Mutations at the interface of a minibinder and coronafacic acid synthetase

The target is coronafacic acid synthetase from Actinomycetes, and the chain shown may be a single domain of it. All structures and effects on binding described here are computed with a model, and none is measured.

Target sequence: MPEPIATGVRAPDAPRPAGAQVRYADPAAWLVCDLVGRVLRDWPGDREPVGVLGVSEYATGDTLRRVAAEVVKHAVSPLRFVAASPGTLVGLSCLQFGLHGPSLLLTMPPSDGLPVARVLAGRWLTGAAPAVLLVTHEVDRSGTHRGTCELLEAA

Starting design: MKYFVYVNLYQLLEKKKDIGKAVGILFDEIVIQADKIFPDDEKLKKKITKKFKKVAKKIYKAIKKYDLDVEEFFDYFD

Predicted structure:
């Protein structure tokens, strides 16, 4: 049975999606949230035990660059602290869609990290989670975010 | 080659067993990521890290003082 897959892009200045539960997040986190939502929209399974495994070397780099570009002597807001935390790339989706399975982000280019992530997801599927969302993220030279999300289920 | 595993902020906040450890882990992860994004600018990294450390302490104190969950955290800091 084919696994659902979504792919997409996001400009760094694209607007916050409708229905978002948080005011601010890194553009990568918004992209991942969009992809996860598309994969889960028609999926009939229980979301609660679903795990999320992401692969991104750049991760929350846009938020870090924004903080660097602002006047450094001013305080960093708590919302920017959260947005700068790399785990929010997958954690935002966990919050938005009620996913309470295991979740991790591997700081690897997708070309290197995806094979590793598939092995780890396979181990989760043996007992830790009945389904795993496998997510990749990268940023091209123009600053456009690109990603994929694939749902893997236990056999 | 430096590969790191980053934890889910929202799951850490939900568990609340050691808020200081949770916020500390997130701060350490931000520092690691800053080193990847700004590998050659030690002065900038030091200034950014110092500011992130200050806000991490503010977050820790607020969560501990008010026993905040994830939704309350975002409401409090909005």
């Amino acid at each position: 049975m084919p696994e659902p897959i979504a792919t997409g892009v996001r400009a760094p200045d694209a607007p916050r999606p409708a229905g978002a539960q948080v005011r601010y997040a890194d553009p990568a986190a918004w992209l991942v949230c969009d992809l996860v939502g598309r994969v889960l929209r028609d999926w009939p399974g229980d979301r609660e035990p679903v795990g999320v495994l992401g692969v991104s070397e750049y991760a929350t780099g846009d938020t870090l660059r924004r903080v660097a570009a602002e006047v450094v002597k001013h305080a960093v807001s708590p919302l920017r602290f959260v947005a700068a935390s790399p785990g929010t790339l997958v954690g935002l989706s966990c919050l938005q869609f009620g996913l309470h399975g295991p979740s991790l982000l591997l700081t690897m280019p997708p070309s290197d990290g995806l094979p590793v992530a598939r092995v780890l997801a396979g181990r989760w599927l043996t007992g830790a989670a009945p389904a795993v969302l496998l997510v990749t993220h990268e940023v091209d030279r123009s600053g456009t975010h690109r990603g994929t999300c694939e749902l893997l289920e236990a056999a | 080659m430096k590969y790191f595993v980053y934890v889910n902020l929202y799951q850490l906040l939900e568990k609340k067993k050691d808020i200081g450890k949770a916020v500390g882990i997130l701060f350490d992860e931000i520092v690691i990521q800053a080193d990847k994004i700004f590998p050659d600018d030690e002065k900038l990294k030091k200034k950014i890290t110092k500011k992130f450390k200050k806000v991490a302490k503010k977050i820790y104190k607020a969560i501990k003082k008010y026993d905040l969950d994830v939704e309350e955290f975002f409401d409090y800091f909005d």

The starting design is a minibinder of 78 residues, with an opening loop followed by four helices. The loop lies along the target strand from S103 to L106, and the backbone of binder F4 hydrogen-bonds to target T107. In helix 1, binder Y10 rests against target G91 and L95.

Helices 2 and 3 surround target F81 with hydrophobic side chains and extend over the target helix bearing L64, R65 and A68. Nearby, binder Q33 hydrogen-bonds to the backbone of target E57 and Y58. Helix 4 sets phenylalanines against target P78, L79 and V82, and the binder's terminal D78 forms a salt bridge with target R23.

Each trial is compared with the reference, the best design up to that point, which is initially the starting design. All mutations are in the binder.

Trial 1. The I37H mutation is predicted to be neutral for binding. In helix 2, I37 lies against target Y58, G61, L64 and R65. Histidine gives up L64 but hydrogen-bonds to R65 and the Y58 backbone, while binder Q33 loses its bond to target E57. The new polar contacts may roughly repay what is lost, and the reference stands.

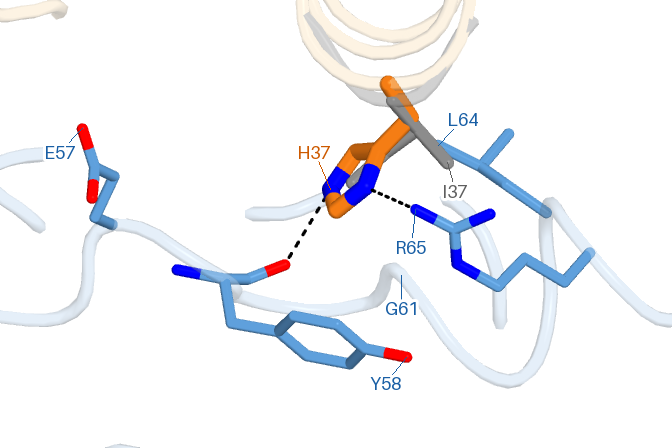
I37H near target Y58, G61, L64 and R65, with the old side chain gray, the new one orange and target residues blue. In every panel, a dashed line is a polar contact in that particular model; only those that persist from model to model count as bonds in the text.

Trial 2. For E29V/I30V, the computed verdict is no change in binding. Both positions are in helix 2. E29 only grazes target P86, whereas valine settles against the proline ring, and V30 retains the isoleucine's contacts with target F81, A84 and S85. Binder Y6 loses its packing against target P86 and T107, however, which suggests that contact is merely redistributed. The pair is not kept.

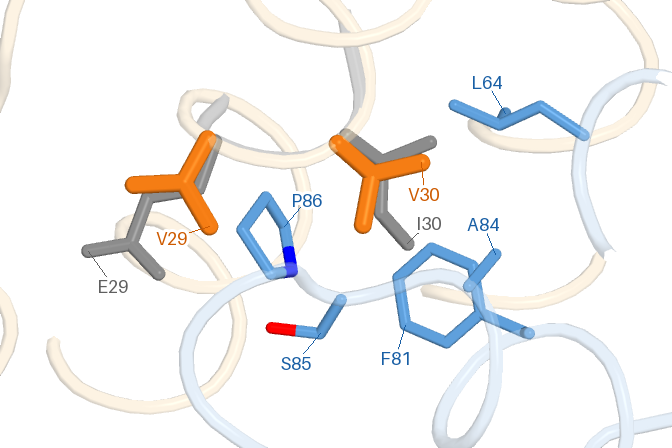
E29V/I30V beside target F81, A84, S85 and P86.

Trial 3. Set against the reference, the E14V/I37Y variant is predicted to bind more weakly. In helix 1, E14 has a marginal contact with target H100 that valine lacks. Y37 hydrogen-bonds to the backbone of target Y58 but leaves R65, and neighboring bonds shift: binder Q33 releases target E57, and binder K36 moves from target T107 to E57. The bulky ring may disturb this corner, although the loss cannot be assigned to either mutation alone. Both are dropped.

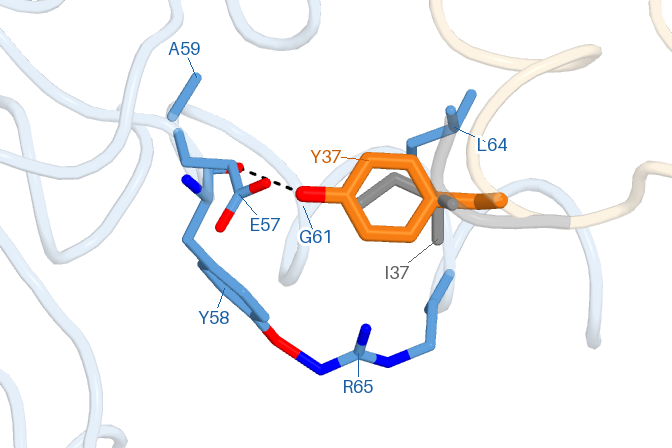
I37Y with target E57, Y58, G61, L64 and R65.

Trial 4. After Y10T, modelled binding is about unchanged. The tyrosine in helix 1 covers target G91 and L95, while the much shorter threonine makes no lasting contact with the target. Elsewhere, binder E29 gains contact with target P86. The ring apparently contributes little net benefit in this design, but threonine offers no advantage and Y10 stays.

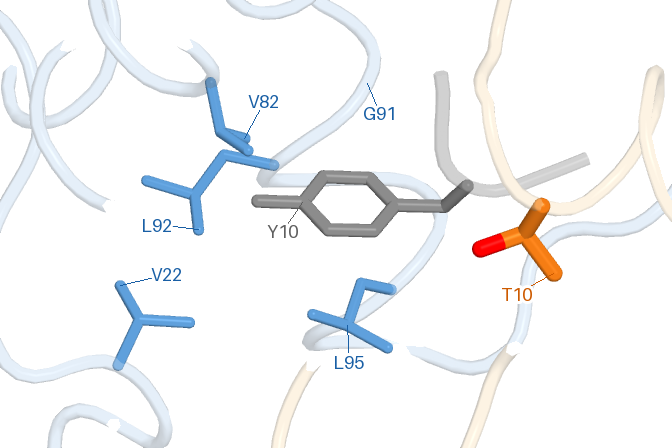
Y10T with target V82, G91, L92 and L95.

Trial 5. I30Q makes no clear difference to predicted complex formation. Glutamine occupies the same site against target F81, A84 and S85 and adds a hydrogen bond to the F81 backbone. Some surrounding contacts lapse, including that of binder F27 with target F81. The new bond may only offset the cost of removing an amide from water. The starting design remains the reference.

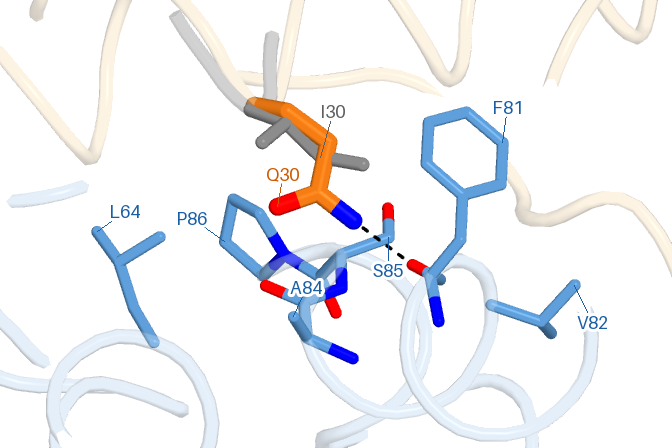
I30Q beside target F81, A84 and S85.

Trial 6. The I30V/Q33F pair is predicted to help binding. V30 touches the same target residues as I30. One turn further along helix 2, phenylalanine surrenders the glutamine's hydrogen bonds to target E57 and Y58, keeps L64 and P86, and spreads over A59, T60 and G61. Binder A34 also comes into contact with target L64.

Glycine leaves the backbone accessible, and with leucine and proline alongside, it can offer a good seat for a flat ring. F33 is the likelier source of the gain, since I30V is also part of the neutral pair in trial 2, but no variant tests Q33F alone. Both mutations enter the reference.

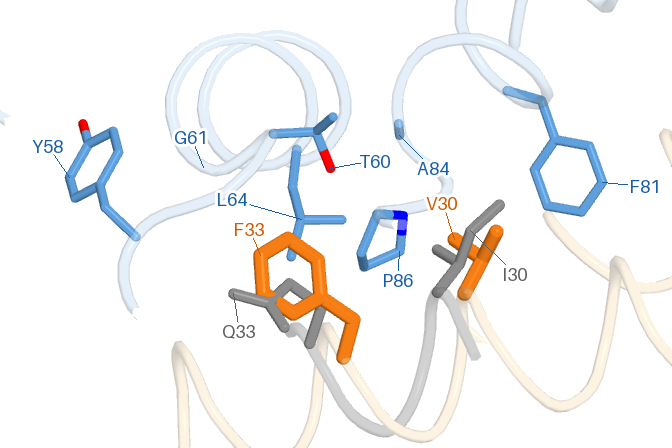
I30V/Q33F with target T60, G61, L64, F81, A84 and P86.

Trial 7. For I48L, the computed verdict is a gain in binding. This helix 3 position touches target A68 and V71 both before and after the mutation, so the contacts do not explain the result. Leucine has the same size as isoleucine but branches further from the backbone and generally suits a helix better, which may improve the fit or steady the binder. L48 is carried forward.

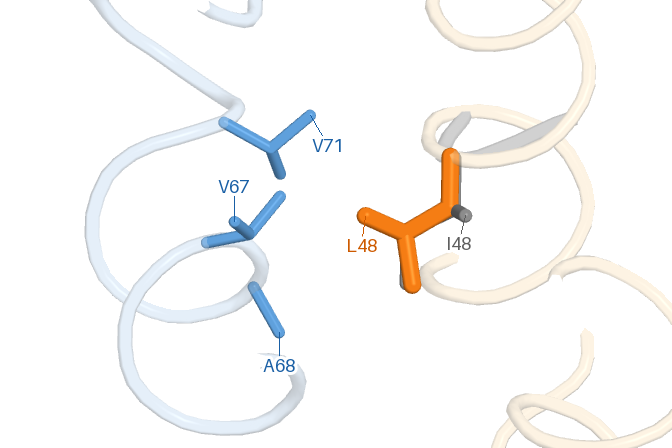
I48L facing target V67, A68 and V71.

Trial 8. Compared with the reference, the L9F variant is predicted to bind more tightly. Although L9 in helix 1 touches target V82 in the starting design, it has no persistent target contact in the current reference. Phenylalanine reaches V82, while binder A56 loses touch with target F81. The larger side chain plausibly fills a hydrophobic gap. The reference now carries L9F/I30V/Q33F/I48L.

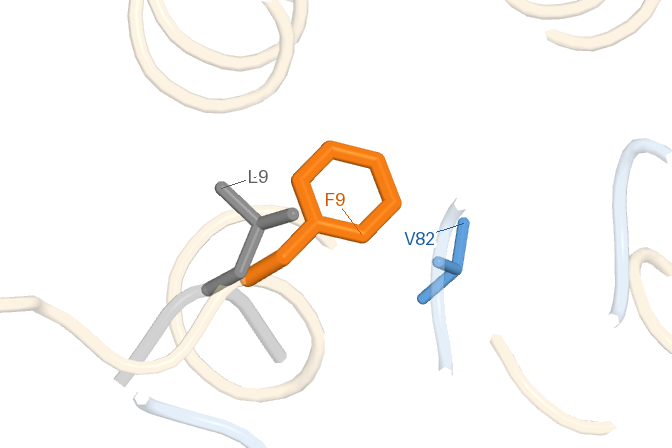
L9F beside target V82.

Trial 9. After F4Q/Y6M, predicted binding stays about level. Both residues belong to the opening loop, where position 4 pairs backbone to backbone with target T107, and position 6 with target L105. These hydrogen bonds survive. Q4 loses the ring's contact with target M108, while M6 still touches target P86 and T107. The loop seems to rely mainly on its backbone, which would explain the tolerance. Neither mutation is retained.

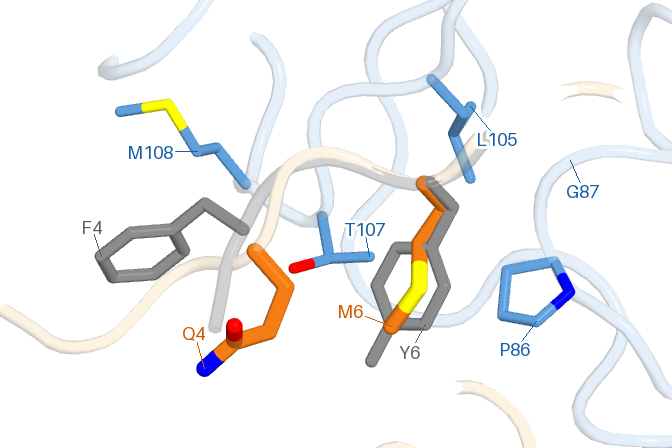
F4Q/Y6M along target P86, L105, T107 and M108.

Trial 10. I37V has no appreciable consequence for modelled complex formation. Valine is one carbon smaller than isoleucine, yet it still meets target L64 and R65 from helix 2. The extra carbon appears dispensable, though removing it brings no benefit, and the reference keeps I37.

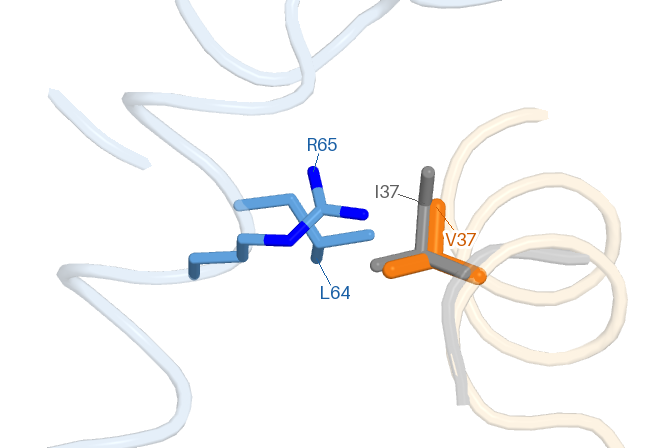
I37V facing target L64 and R65.

Trial 11. The F4W/F74I pair is expected to be neutral for binding. W4 preserves the backbone pairing with target T107 but, despite its size, loses contact with target M108. In helix 4, I74 holds target V22 and lets go of L79, while binder Y10 draws away from target T88 and G91. Binder E14 gains a hydrogen bond to target H100. The losses may be minor or compensated, and the reference is unchanged.

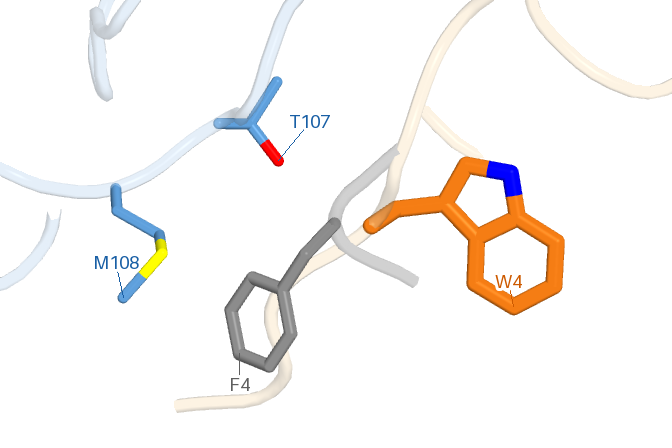
F4W beside target T107 and M108.

Trial 12. For F4Y, the prediction is no change in binding. Tyrosine also maintains the backbone bond to target T107 without packing against M108, and the bond between binder E14 and target H100 appears again. Glutamine, tryptophan and tyrosine all occur here in neutral variants, which supports the view that the main chain matters most at this position. F4 stays.

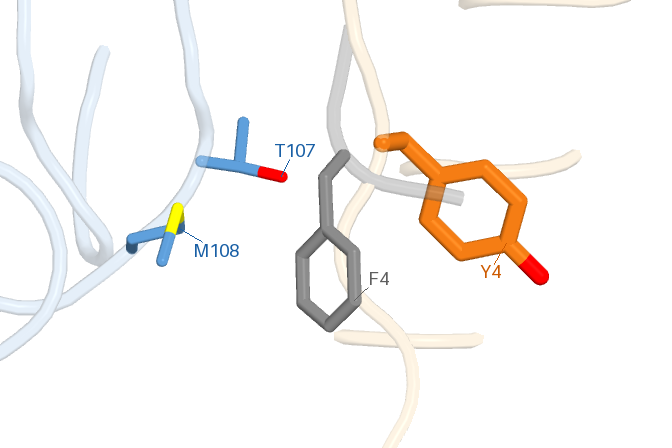
F4Y beside target T107 and M108.

Trial 13. The F74I variant and the reference are predicted to bind about equally. As in trial 11, the smaller side chain keeps target V22 and loses L79, and binder Y10 parts from target T88 and G91. These shifts therefore do not require F4W. Binder F73 and F77 also cover target L79 in the reference, which may make the ring at position 74 partly redundant. The mutation is not adopted.

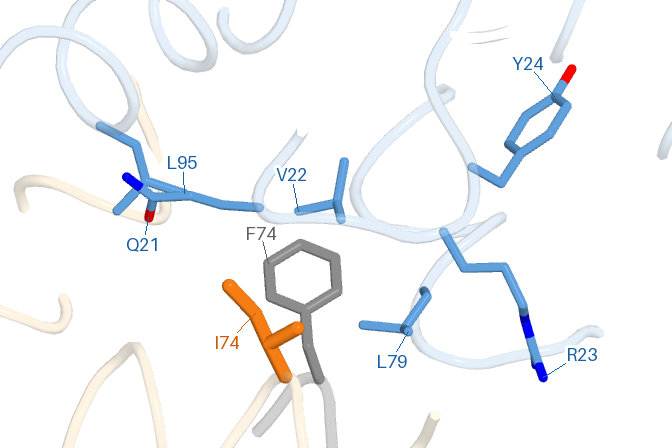
F74I with target V22, R23, Y24 and L79.

Trial 14. After I37M, computed binding is essentially the same. The flexible methionine stays on target L64 and exchanges R65 for Y58. Histidine, valine and methionine each match isoleucine here, so the site appears to accept various side chains of moderate size. Only the variant with the larger tyrosine, which also carries E14V, fares worse. I37 remains.

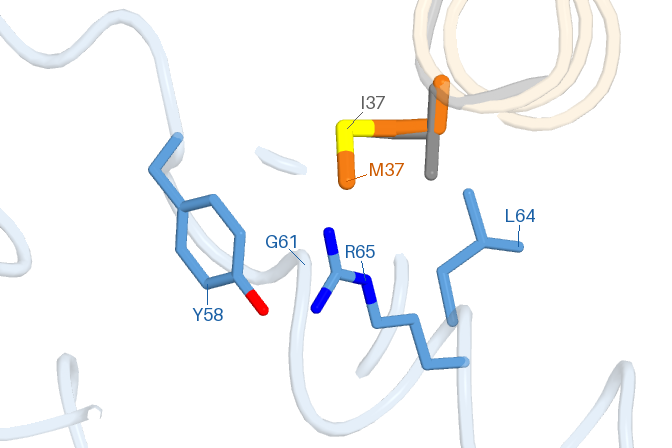
I37M with target Y58, G61, L64 and R65.

Trial 15. The predicted consequence of I59F for complex formation is a large loss. In helix 3, I59 fits against target P78 and F81. Phenylalanine keeps both and adds target V82, while small shifts occur elsewhere, including the loss of packing between binder N8 and target S103. These contacts do not account for so large an effect. One possibility is that the rigid ring crowds the cluster around target F81 or strains the packing of the binder's own helices. The reference keeps I59.

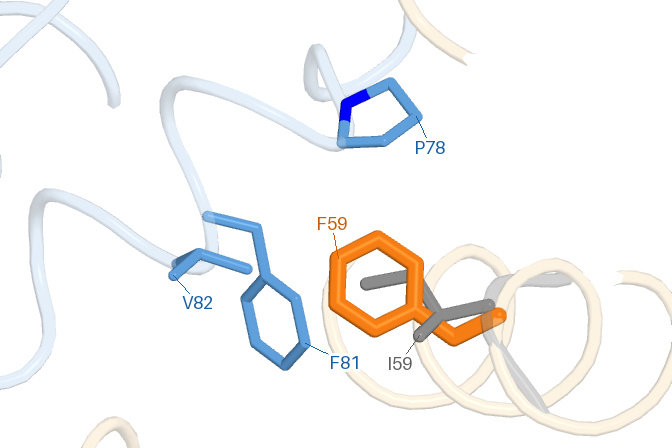
I59F against target P78, F81 and V82.

Trial 16. The D78L mutation is predicted to leave binding about as it is. Leucine still lies against target R23 but cannot form the aspartate's salt bridge. An ion pair at the end of a chain is often mobile and well hydrated, which may explain why this one can be spared. D78 is retained.

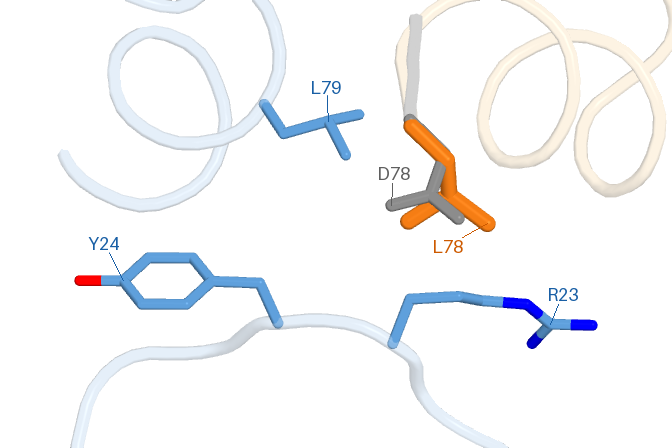
D78L with target R23, Y24 and L79.

The best design overall is the reference established in trial 8, L9F/I30V/Q33F/I48L. It is predicted to bind far better than the starting design, and its interface is modelled with confidence.

Final design: MKYFVYVNFYQLLEKKKDIGKAVGILFDEVVIFADKIFPDDEKLKKKLTKKFKKVAKKIYKAIKKYDLDVEEFFDYFD

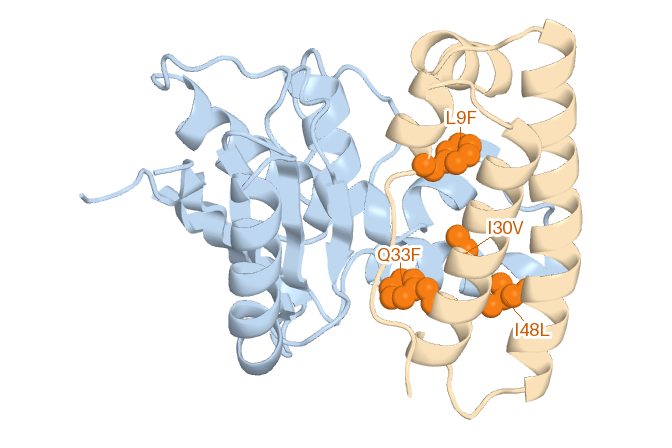
The whole final complex, with the target pale blue, the binder pale orange and the side chains that differ from the start as orange spheres.

The predictions favor a binder that pairs its backbone with target L105 and T107 and covers the neighboring helices with well-fitted hydrophobic side chains. They prefer phenylalanine at binder position 9 to reach target V82, and leucine at 48 against target A68 and V71. They also prefer phenylalanine at 33, over target G61, L64 and P86, in combination with valine at 30. Binder L26, V30, F52, V55 and I59 enclose target F81, although of these only positions 30 and 59 are varied.

Binder positions 4, 6, 10, 29, 74 and 78 tolerate the replacements tried, and position 37 accepts side chains of moderate size. Extra hydrogen bonds from positions 30 and 37 bring no predicted gain, and the terminal salt bridge appears optional. The predictions argue against the E14V/I37Y combination and, most strongly, against phenylalanine at 59, where the surface formed by target P78 and F81 is better served by the smaller, aliphatic isoleucine.